Substitutions in a minibinder for an actinomycete Nudix hydrolase domain-containing protein

Target sequence: MARDDFCSNCGTAYADTSTYPRECSNCGHMVWANPVPVVVLLVPVKDGARTGLLTVRRAIPPVGQLAFVSGFMERGESWQQGAARELEEEAGVSVNPDDLRPLHFVSTPDGATVLLFATAPAINAEDMPPFVPNEEASERRVIFECEPLAFPLHNEIASKYFSTEQ

Starting binder, the first template: NMTLEQKYEYLEDLREELNALRDAGKTGSERHKQLFFAIADLGQNVDDARIKRIVKLQMKHYV

Backbone model:
């Protein structure tokens, strides 16, 4: 059985959930259902003569798989500010937002999200602070070659990186 | 008008249905997409740290 959908502002049930933008009949709140922008951050890590990419092991679904640091831009943030914040929160690594560079821009197949892949300046492995596990990440791991990542688009970018930077 | 606790309960209902559709292999369905955006809207519109955190973590399942 389909459940009623309700206005997030006032709780009035929607009569019609088939179209967007959707306006609440009681309070006028608008739902636009725009694709959600996401930043995915590649952080090169130098370890002697090798350069790898920073990943985290997910503590949230898909649990136990590796992925790049990623997350949503919050209200009032630039994409650079959001990427730097997510890097600090997930992996405990700091970066100046102004040093981030866009790499690739792609929609997910379902059109629900738009991914901005970006790169940070390379950091030295010896300069990384100790990792502290958190609600989103159980491990911080530097990969020096392609390893399975949680999402197809992350695997595609990693493949391109290692084929070019090797 | 929903109280904050009623908004939380509604969020949990949306997440339950979303996760059930994902587990059934129906992430490409229109209903799955509608639920995704309803959850996103709740996180953006409701000024509550607990709800915003739950929405953030739920949506990160897909990224």
């Amino acid at each position: 059985m389909a459940r009623d959908d309700f206005c997030s502002n006032c709780g009035t049930a929607y009569a019609d959930t088939s179209t967007y933008p959707r306006e609440c009949s009681n309070c006028g709140h608008m739902v636009w259902a725009n694709p959600v922008p996401v930043v995915v951050l590649l952080v090169p890590v130098k370890d002697g003569a090798r350069t790898g990419l920073l990943t985290v092991r997910r503590a949230i679904p898909p649990v136990g798989q590796l992925a790049f640091v990623s997350g949503f831009m919050e209200r009032g943030e630039s994409w650079q500010q959001g990427a730097a914040r997510e890097l600090e929160e997930e992996a405990g690594v700091s970066v100046n937002p102004d040093d981030l560079r866009p790499l690739h821009f792609v929609s997910t197949p379902d059109g629900a999200t738009v991914l901005l892949f970006a790169t940070a300046p390379a950091i030295n492995a010896e300069d990384m602070p100790p990792f502290v596990p958190n609600e989103e990440a159980s491990e911080r791991r530097v990969i020096f070659e392609c390893e399975p990542l949680a999402f197809p688009l992350h695997n595609e970018i990693a493949s391109k990186y290692f084929s070019t930077e090797q | 008008n929903m109280t904050l606790e009623q908004k939380y309960e509604y969020l949990e209902d949306l997440r339950e249905e979303l996760n059930a559709l994902r587990d059934a292999g129906k992430t490409g369905s229109e209903r799955h997409k509608q639920l995704f955006f309803a959850i996103a809207d709740l996180g953006q519109n409701v000024d509550d740290a607990r709800i915003k955190r739950i929405v953030k973590l739920q949506m990160k399942h897909y990224v």

All structures and binding changes here are computed predictions, not measurements.

1. The binder's Asn1 makes a backbone hydrogen bond with target Cys10, while Val46, in a loop, grazes target Ser8. Does Asn1Ser/Val46Thr hurt or help binding? It is predicted to help, and the variant becomes the template. Ser1 only brushes target Asn9 and Cys10, and Thr46 makes no lasting contact, but binder Met2 now rests against target Ser8 and bonds backbone to backbone with Asn9. A better-seated N-terminus may explain the gain, though neither substitution can be credited alone.

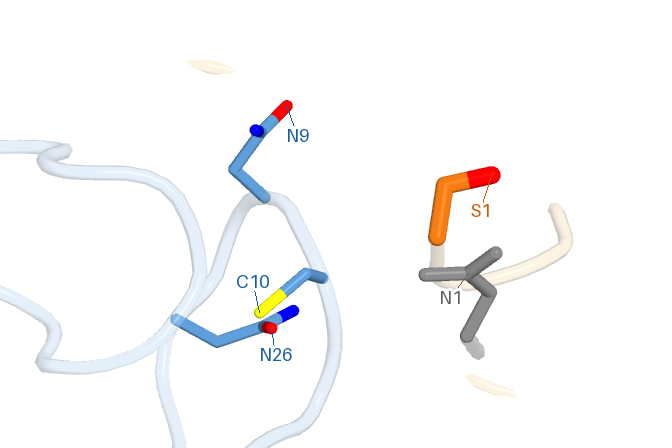
Asn1Ser near target Asn9, Cys10 and Asn26, with the old side chain gray, the new one orange and target residues blue. The close-ups each come from a single predicted structure, whose polar contacts are dashed; the text follows the consensus of the predictions, so the two can differ.

2. Ala49, in the binder's third helix, has no steady target contact. Is the Ala49Pro variant a poorer binder than the template? No, it is predicted to be equivalent, and the template stays. Pro49 also sits clear of the target. Proline often disrupts helices but is probably tolerated this near the start of one.

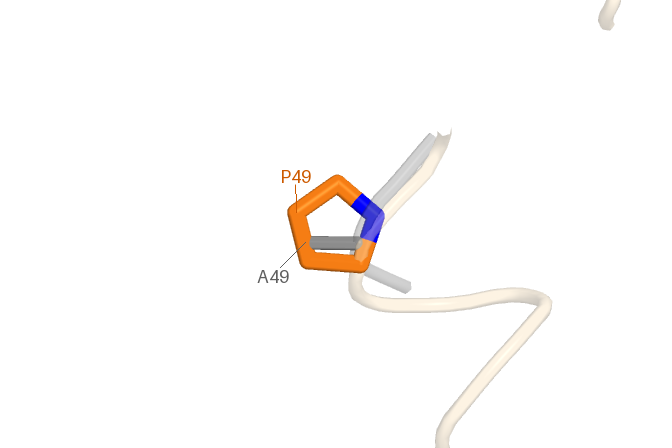
Ala49Pro, with no target residue close enough to draw.

3. Binder Met2 lies against target Ser8, Cys10 and Gly11. Asp41, in the second helix, hydrogen-bonds to target Ser8 and His29 and touches Val31. Does Met2Leu/Asp41Tyr tend to improve or spoil binding? It is predicted to spoil it, and is dropped. Leu2 preserves methionine's contacts, whereas Tyr41 trades the bonds to Ser8 and His29 for one to the target's Met30 backbone. That makes position 41 the likelier cause.

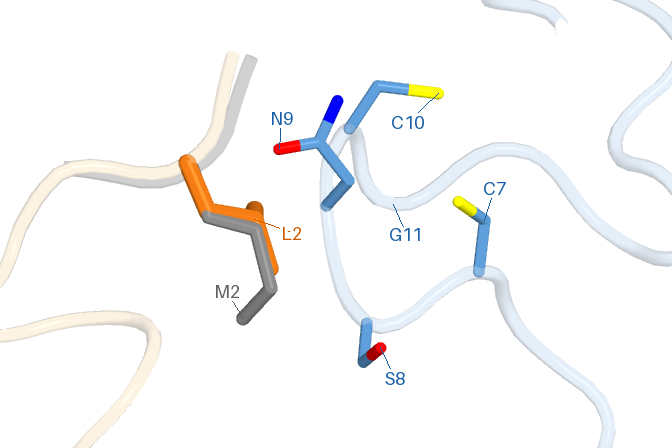
Met2Leu beside target residues Cys7 through Gly11.

4. Arg50, in the binder's third helix, makes no lasting contact. Would Arg50Lys hurt how the binder sticks? No, likely no real effect, so the template stands. Lys50 keeps the positive charge and likewise stays off the target.

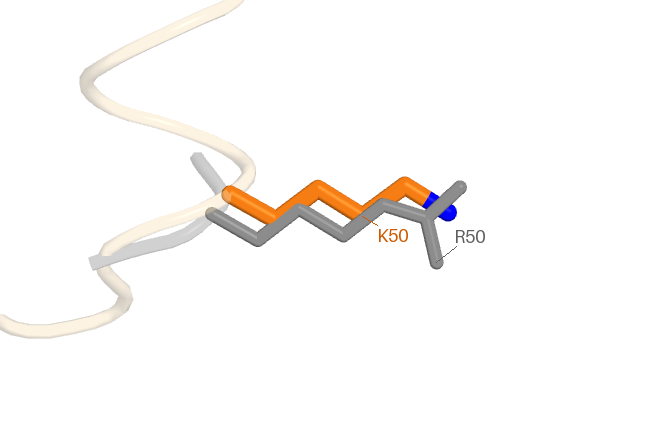
Arg50Lys, with no target residue within drawing range.

5. Lys33, in the binder's second helix, hydrogen-bonds to the backbone of target Asp110. Is Lys33Leu at least as good as the template? Yes, it is predicted to match it, though not to displace it. Leu33 gives up the bond and leans on target Ala112, so a nonpolar contact may offset the lost polar one.

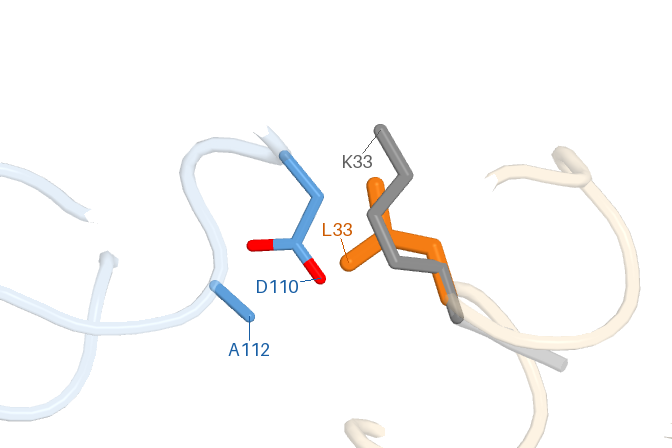
Lys33Leu near target Asp110 and Ala112.

6. Neither Thr27, in the loop after the binder's first helix, nor Arg50 steadily touches the target. What is the likely effect of Thr27Val/Arg50Lys? Likely no real change, and neither is kept. Val27 just grazes target Asp110, and Lys50 remains out of contact. Binder Asp13 gains a salt bridge to target Arg3 while Lys33 loses its bond to Asp110, with no evident net benefit.

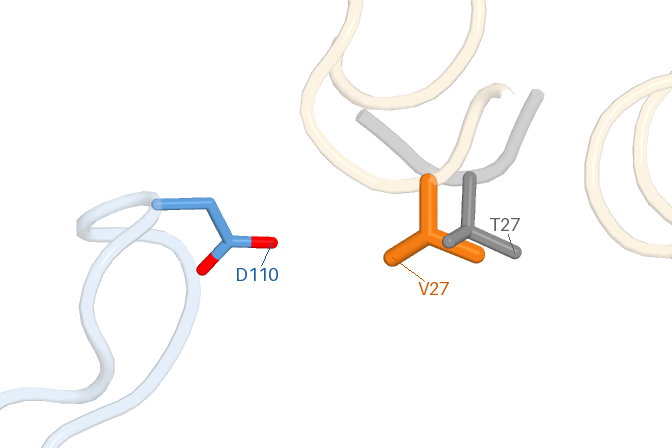
Thr27Val near target Asp110.

7. Ile39, in the binder's second helix, has no steady target contact. Does Ile39Ala hurt or help binding? The prediction is that it helps, and this variant becomes the template. Ala39 does not reach the target either. Binder Met2 gains packing against target Asn9, Tyr10 shifts from target Asp5 toward Arg3 and Ser8, and Arg31 and Gln34 lose their links to target Asp5 and Thr17. The smaller side chain may let the helices settle differently, but variant 3 showed similar shifts, so the contacts do not really explain the gain.

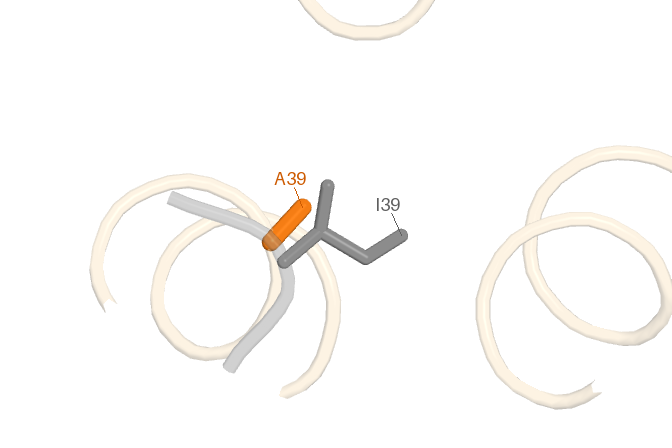
Ile39Ala, with no target residue near enough to show.

8. Phe37, in the binder's second helix, covers target Ala33, Asn34, Pro35 and Ala112. One turn along, Asp41 bonds to target Ser8 and His29. Is Phe37Asn/Asp41Glu a poorer binder than the template? Yes, it is predicted to be far poorer, and is discarded. Asn37 reaches only Ala33, bonding to its backbone, and Glu41 holds His29 but loses Ser8. Removing an aromatic ring from a largely nonpolar patch and lengthening the acid could each be costly; this variant cannot separate them.

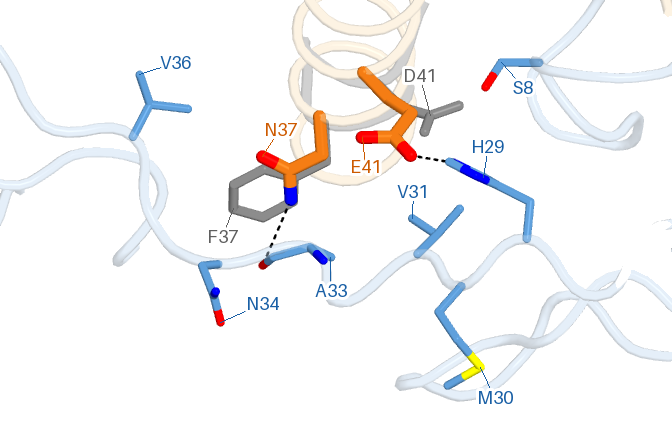
Phe37Asn/Asp41Glu among target Ser8, His29, Met30, Val31, Ala33, Asn34 and Val36.

9. In the current template, binder Thr27 brushes target Asp110 and Arg50 still makes no steady contact. Does Thr27Val/Arg50Lys improve or spoil binding here? It seems to do neither in the model, so the template is unchanged. Neither new side chain holds on to the target, suggesting that both positions are peripheral.

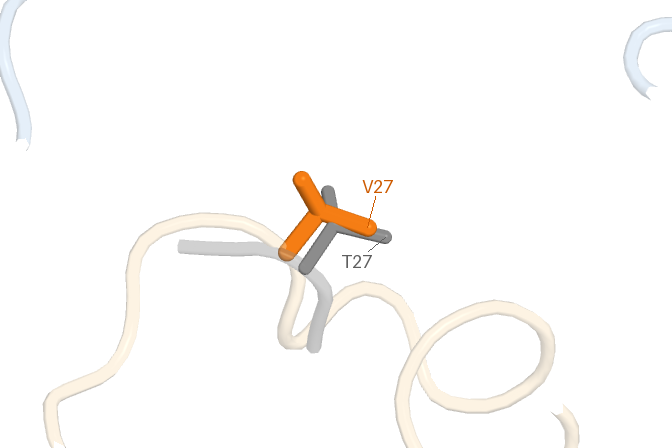
Thr27Val, with no target residue close enough to appear.

10. With binder Arg50 still clear of the target, would Arg50Lys alone hurt this template's binding? No, no real effect is expected, and Arg50 stays. Lys50 makes no contact. Binder Lys56 loses its salt bridges to target Glu86 and Glu89, which suggests that these are not decisive.

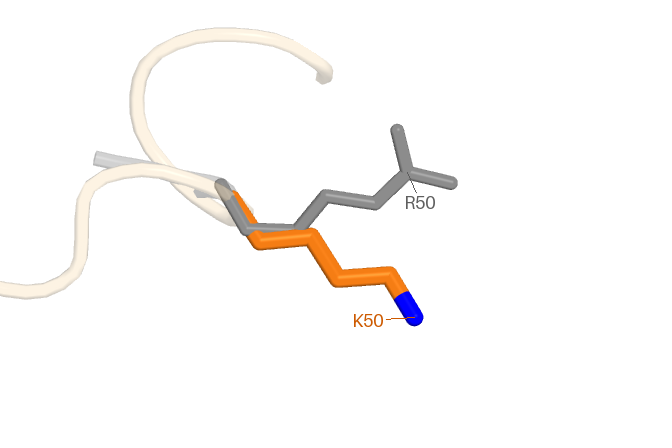
Arg50Lys, shown without target residues because none is close.

11. Glu16, in the binder's first helix, only skims target Met1. Does Glu16Val at least equal the template? Yes, it is predicted to match it, and is not adopted. Val16 loses that faint contact, which probably contributed little.

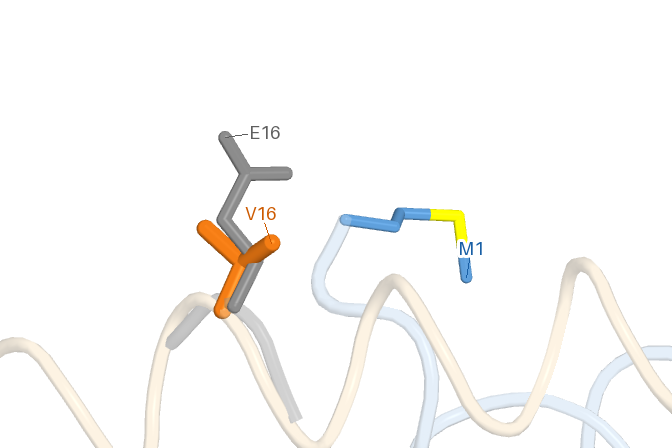
Glu16Val near target Met1.

12. Asp13, in the binder's first helix, rests against target Met1 and Arg3 and forms a salt bridge with the latter; Glu16 skims Met1. What is the likely effect of Asp13Glu/Glu16Met? Likely a loss in binding, so the template stays. Neither new residue keeps a steady contact, binder Tyr10 leaves target Arg3 and Ser8, and Arg31 switches from target Asp4 to Asp5. Since valine was tolerated at 16, position 13 is the stronger suspect, perhaps because the longer acid fits Arg3 poorly.

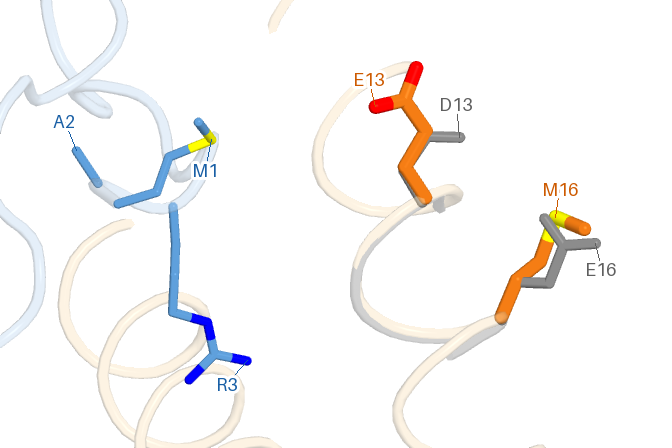
Asp13Glu/Glu16Met near target Met1, Ala2 and Arg3.

13. Binder Ser1 brushes target Asn9 and Cys10, and Asp41 bonds to target Ser8 and His29. Does Ser1Ile/Asp41Leu hurt or help? It is predicted to hurt badly, and is set aside. Ile1 regains the backbone bond to Cys10, but Leu41 retains only contact with target Val31, and binder Tyr10 loses target Phe6. Leucine is near aspartate in size but its side chain cannot hydrogen-bond, a plausible source of the loss.

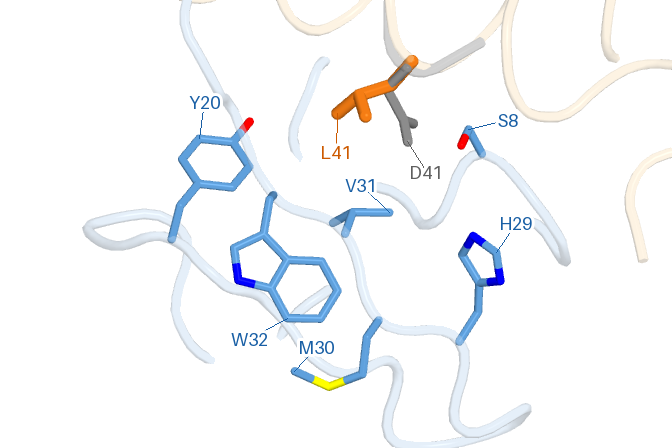
Asp41Leu among target Ser8, Tyr20, His29, Met30, Val31 and Trp32.

14. Binder Asp41 bonds to target Ser8 and His29 and sits against Val31. Is Asp41Lys a poorer binder than the template? Yes, far poorer by prediction, so Asp41 stays. Lys41 still touches Val31 but bonds to target Tyr20 instead, and binder Phe37 loses contact with target Asn34 and Pro35. This substitution isolates position 41. Every replacement tried there loses the Ser8 bond, suggesting that the site needs a short hydrogen-bond acceptor able to span Ser8 and His29.

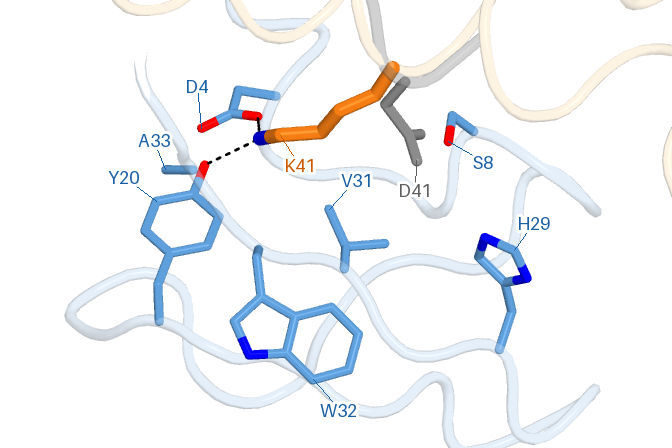
Asp41Lys among target Asp4, Ser8, Tyr20, His29, Val31, Trp32 and Ala33.

15. Leu42, in the binder's second helix, grazes target Ser8. Lys60, in the third, lies against target Phe72, bonds to Arg58 and Ser70, and forms salt bridges with Glu86, Glu90 and Glu136. Does Leu42Arg/Lys60Gln tend to improve or spoil binding? It is predicted to spoil it severely, and is not kept. Gln60 still hydrogen-bonds to Glu90 and Glu136, but leaves this acidic cluster without lysine's countercharge. Arg42 bonds to the backbone of target Arg3 and Phe6, while binder Met2 and Tyr10 lose their bonds to target Asn9 and Phe6. Either the lost charge or this disturbance could be responsible.

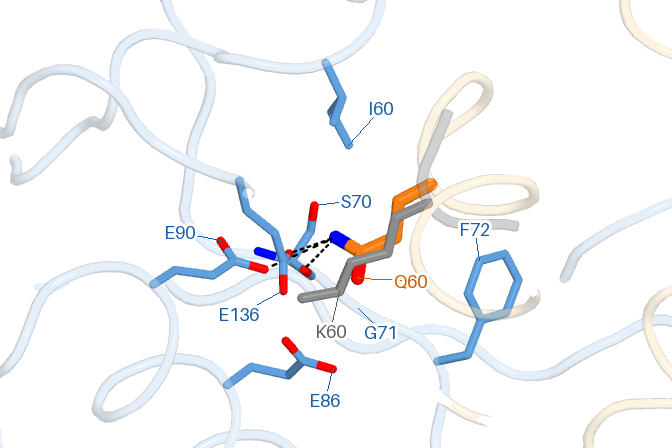
Lys60Gln among target Ile60, Ser70, Gly71, Phe72, Glu86, Glu90 and Glu136.

16. Arg31, in the binder's second helix, forms a salt bridge with target Asp4. Would Arg31Tyr hurt how the binder sticks? Yes, it is predicted to hurt, and the template stands. Tyr31 rests against target Ala2 instead, and binder Asp13 loses its salt bridge to target Arg3. Ring packing apparently cannot replace charge pairing along the target's N-terminus.

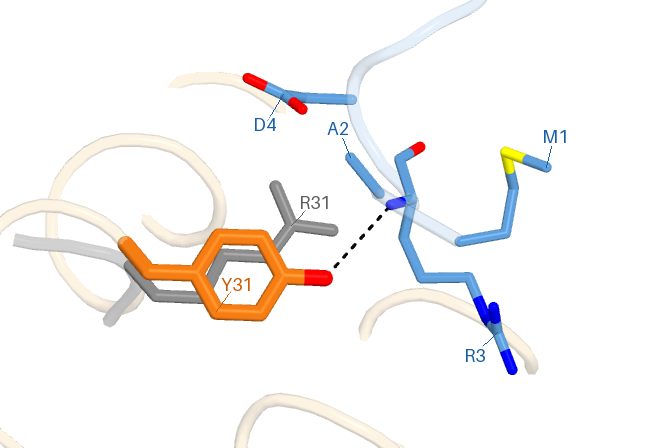
Arg31Tyr near target Met1, Ala2, Arg3 and Asp4.

The best design is variant 7, carrying Asn1Ser/Ile39Ala/Val46Thr. It is predicted to bind far better than the starting binder, with a confidently modelled interface.

Final sequence: SMTLEQKYEYLEDLREELNALRDAGKTGSERHKQLFFAAADLGQNTDDARIKRIVKLQMKHYV

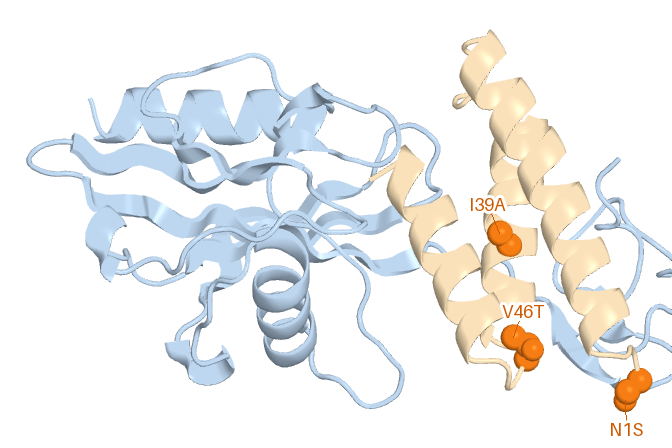
The final complex, with the target pale blue, the binder pale orange and the side chains that differ from the start as orange spheres.

Against this target, the predictions most clearly favor aspartate at binder position 41, bonding to target Ser8 and His29, and a positive Arg31 facing target Asp4. They also favor a small side chain at 39, and Ser1 together with Thr46, although these make little or no contact themselves. Evidence from paired substitutions supports an aromatic Phe37 over the target's Ala33 to Pro35 stretch, a positive Lys60 among target Glu86, Glu90 and Glu136, and a short acidic Asp13 beside target Arg3.

The modelled interface also rests on binder Met2 along target Ser8 to Gly11, and on positions never varied: Tyr10 at target Phe6, the nonpolar Phe36, Met59 and Val63 around target Val36, Val38 and Phe72, and Arg53 paired with target Glu135 and Glu136. Binder positions 16, 27, 33, 49 and 50 tolerate the substitutions tried there in variants 2, 4 to 6 and 9 to 11, without predicted gain. The predictions argue against lengthening Asp41, making it nonpolar or reversing its charge, against removing the positive charge at 31 and, less certainly, against losing the charge at 60 or the ring at 37.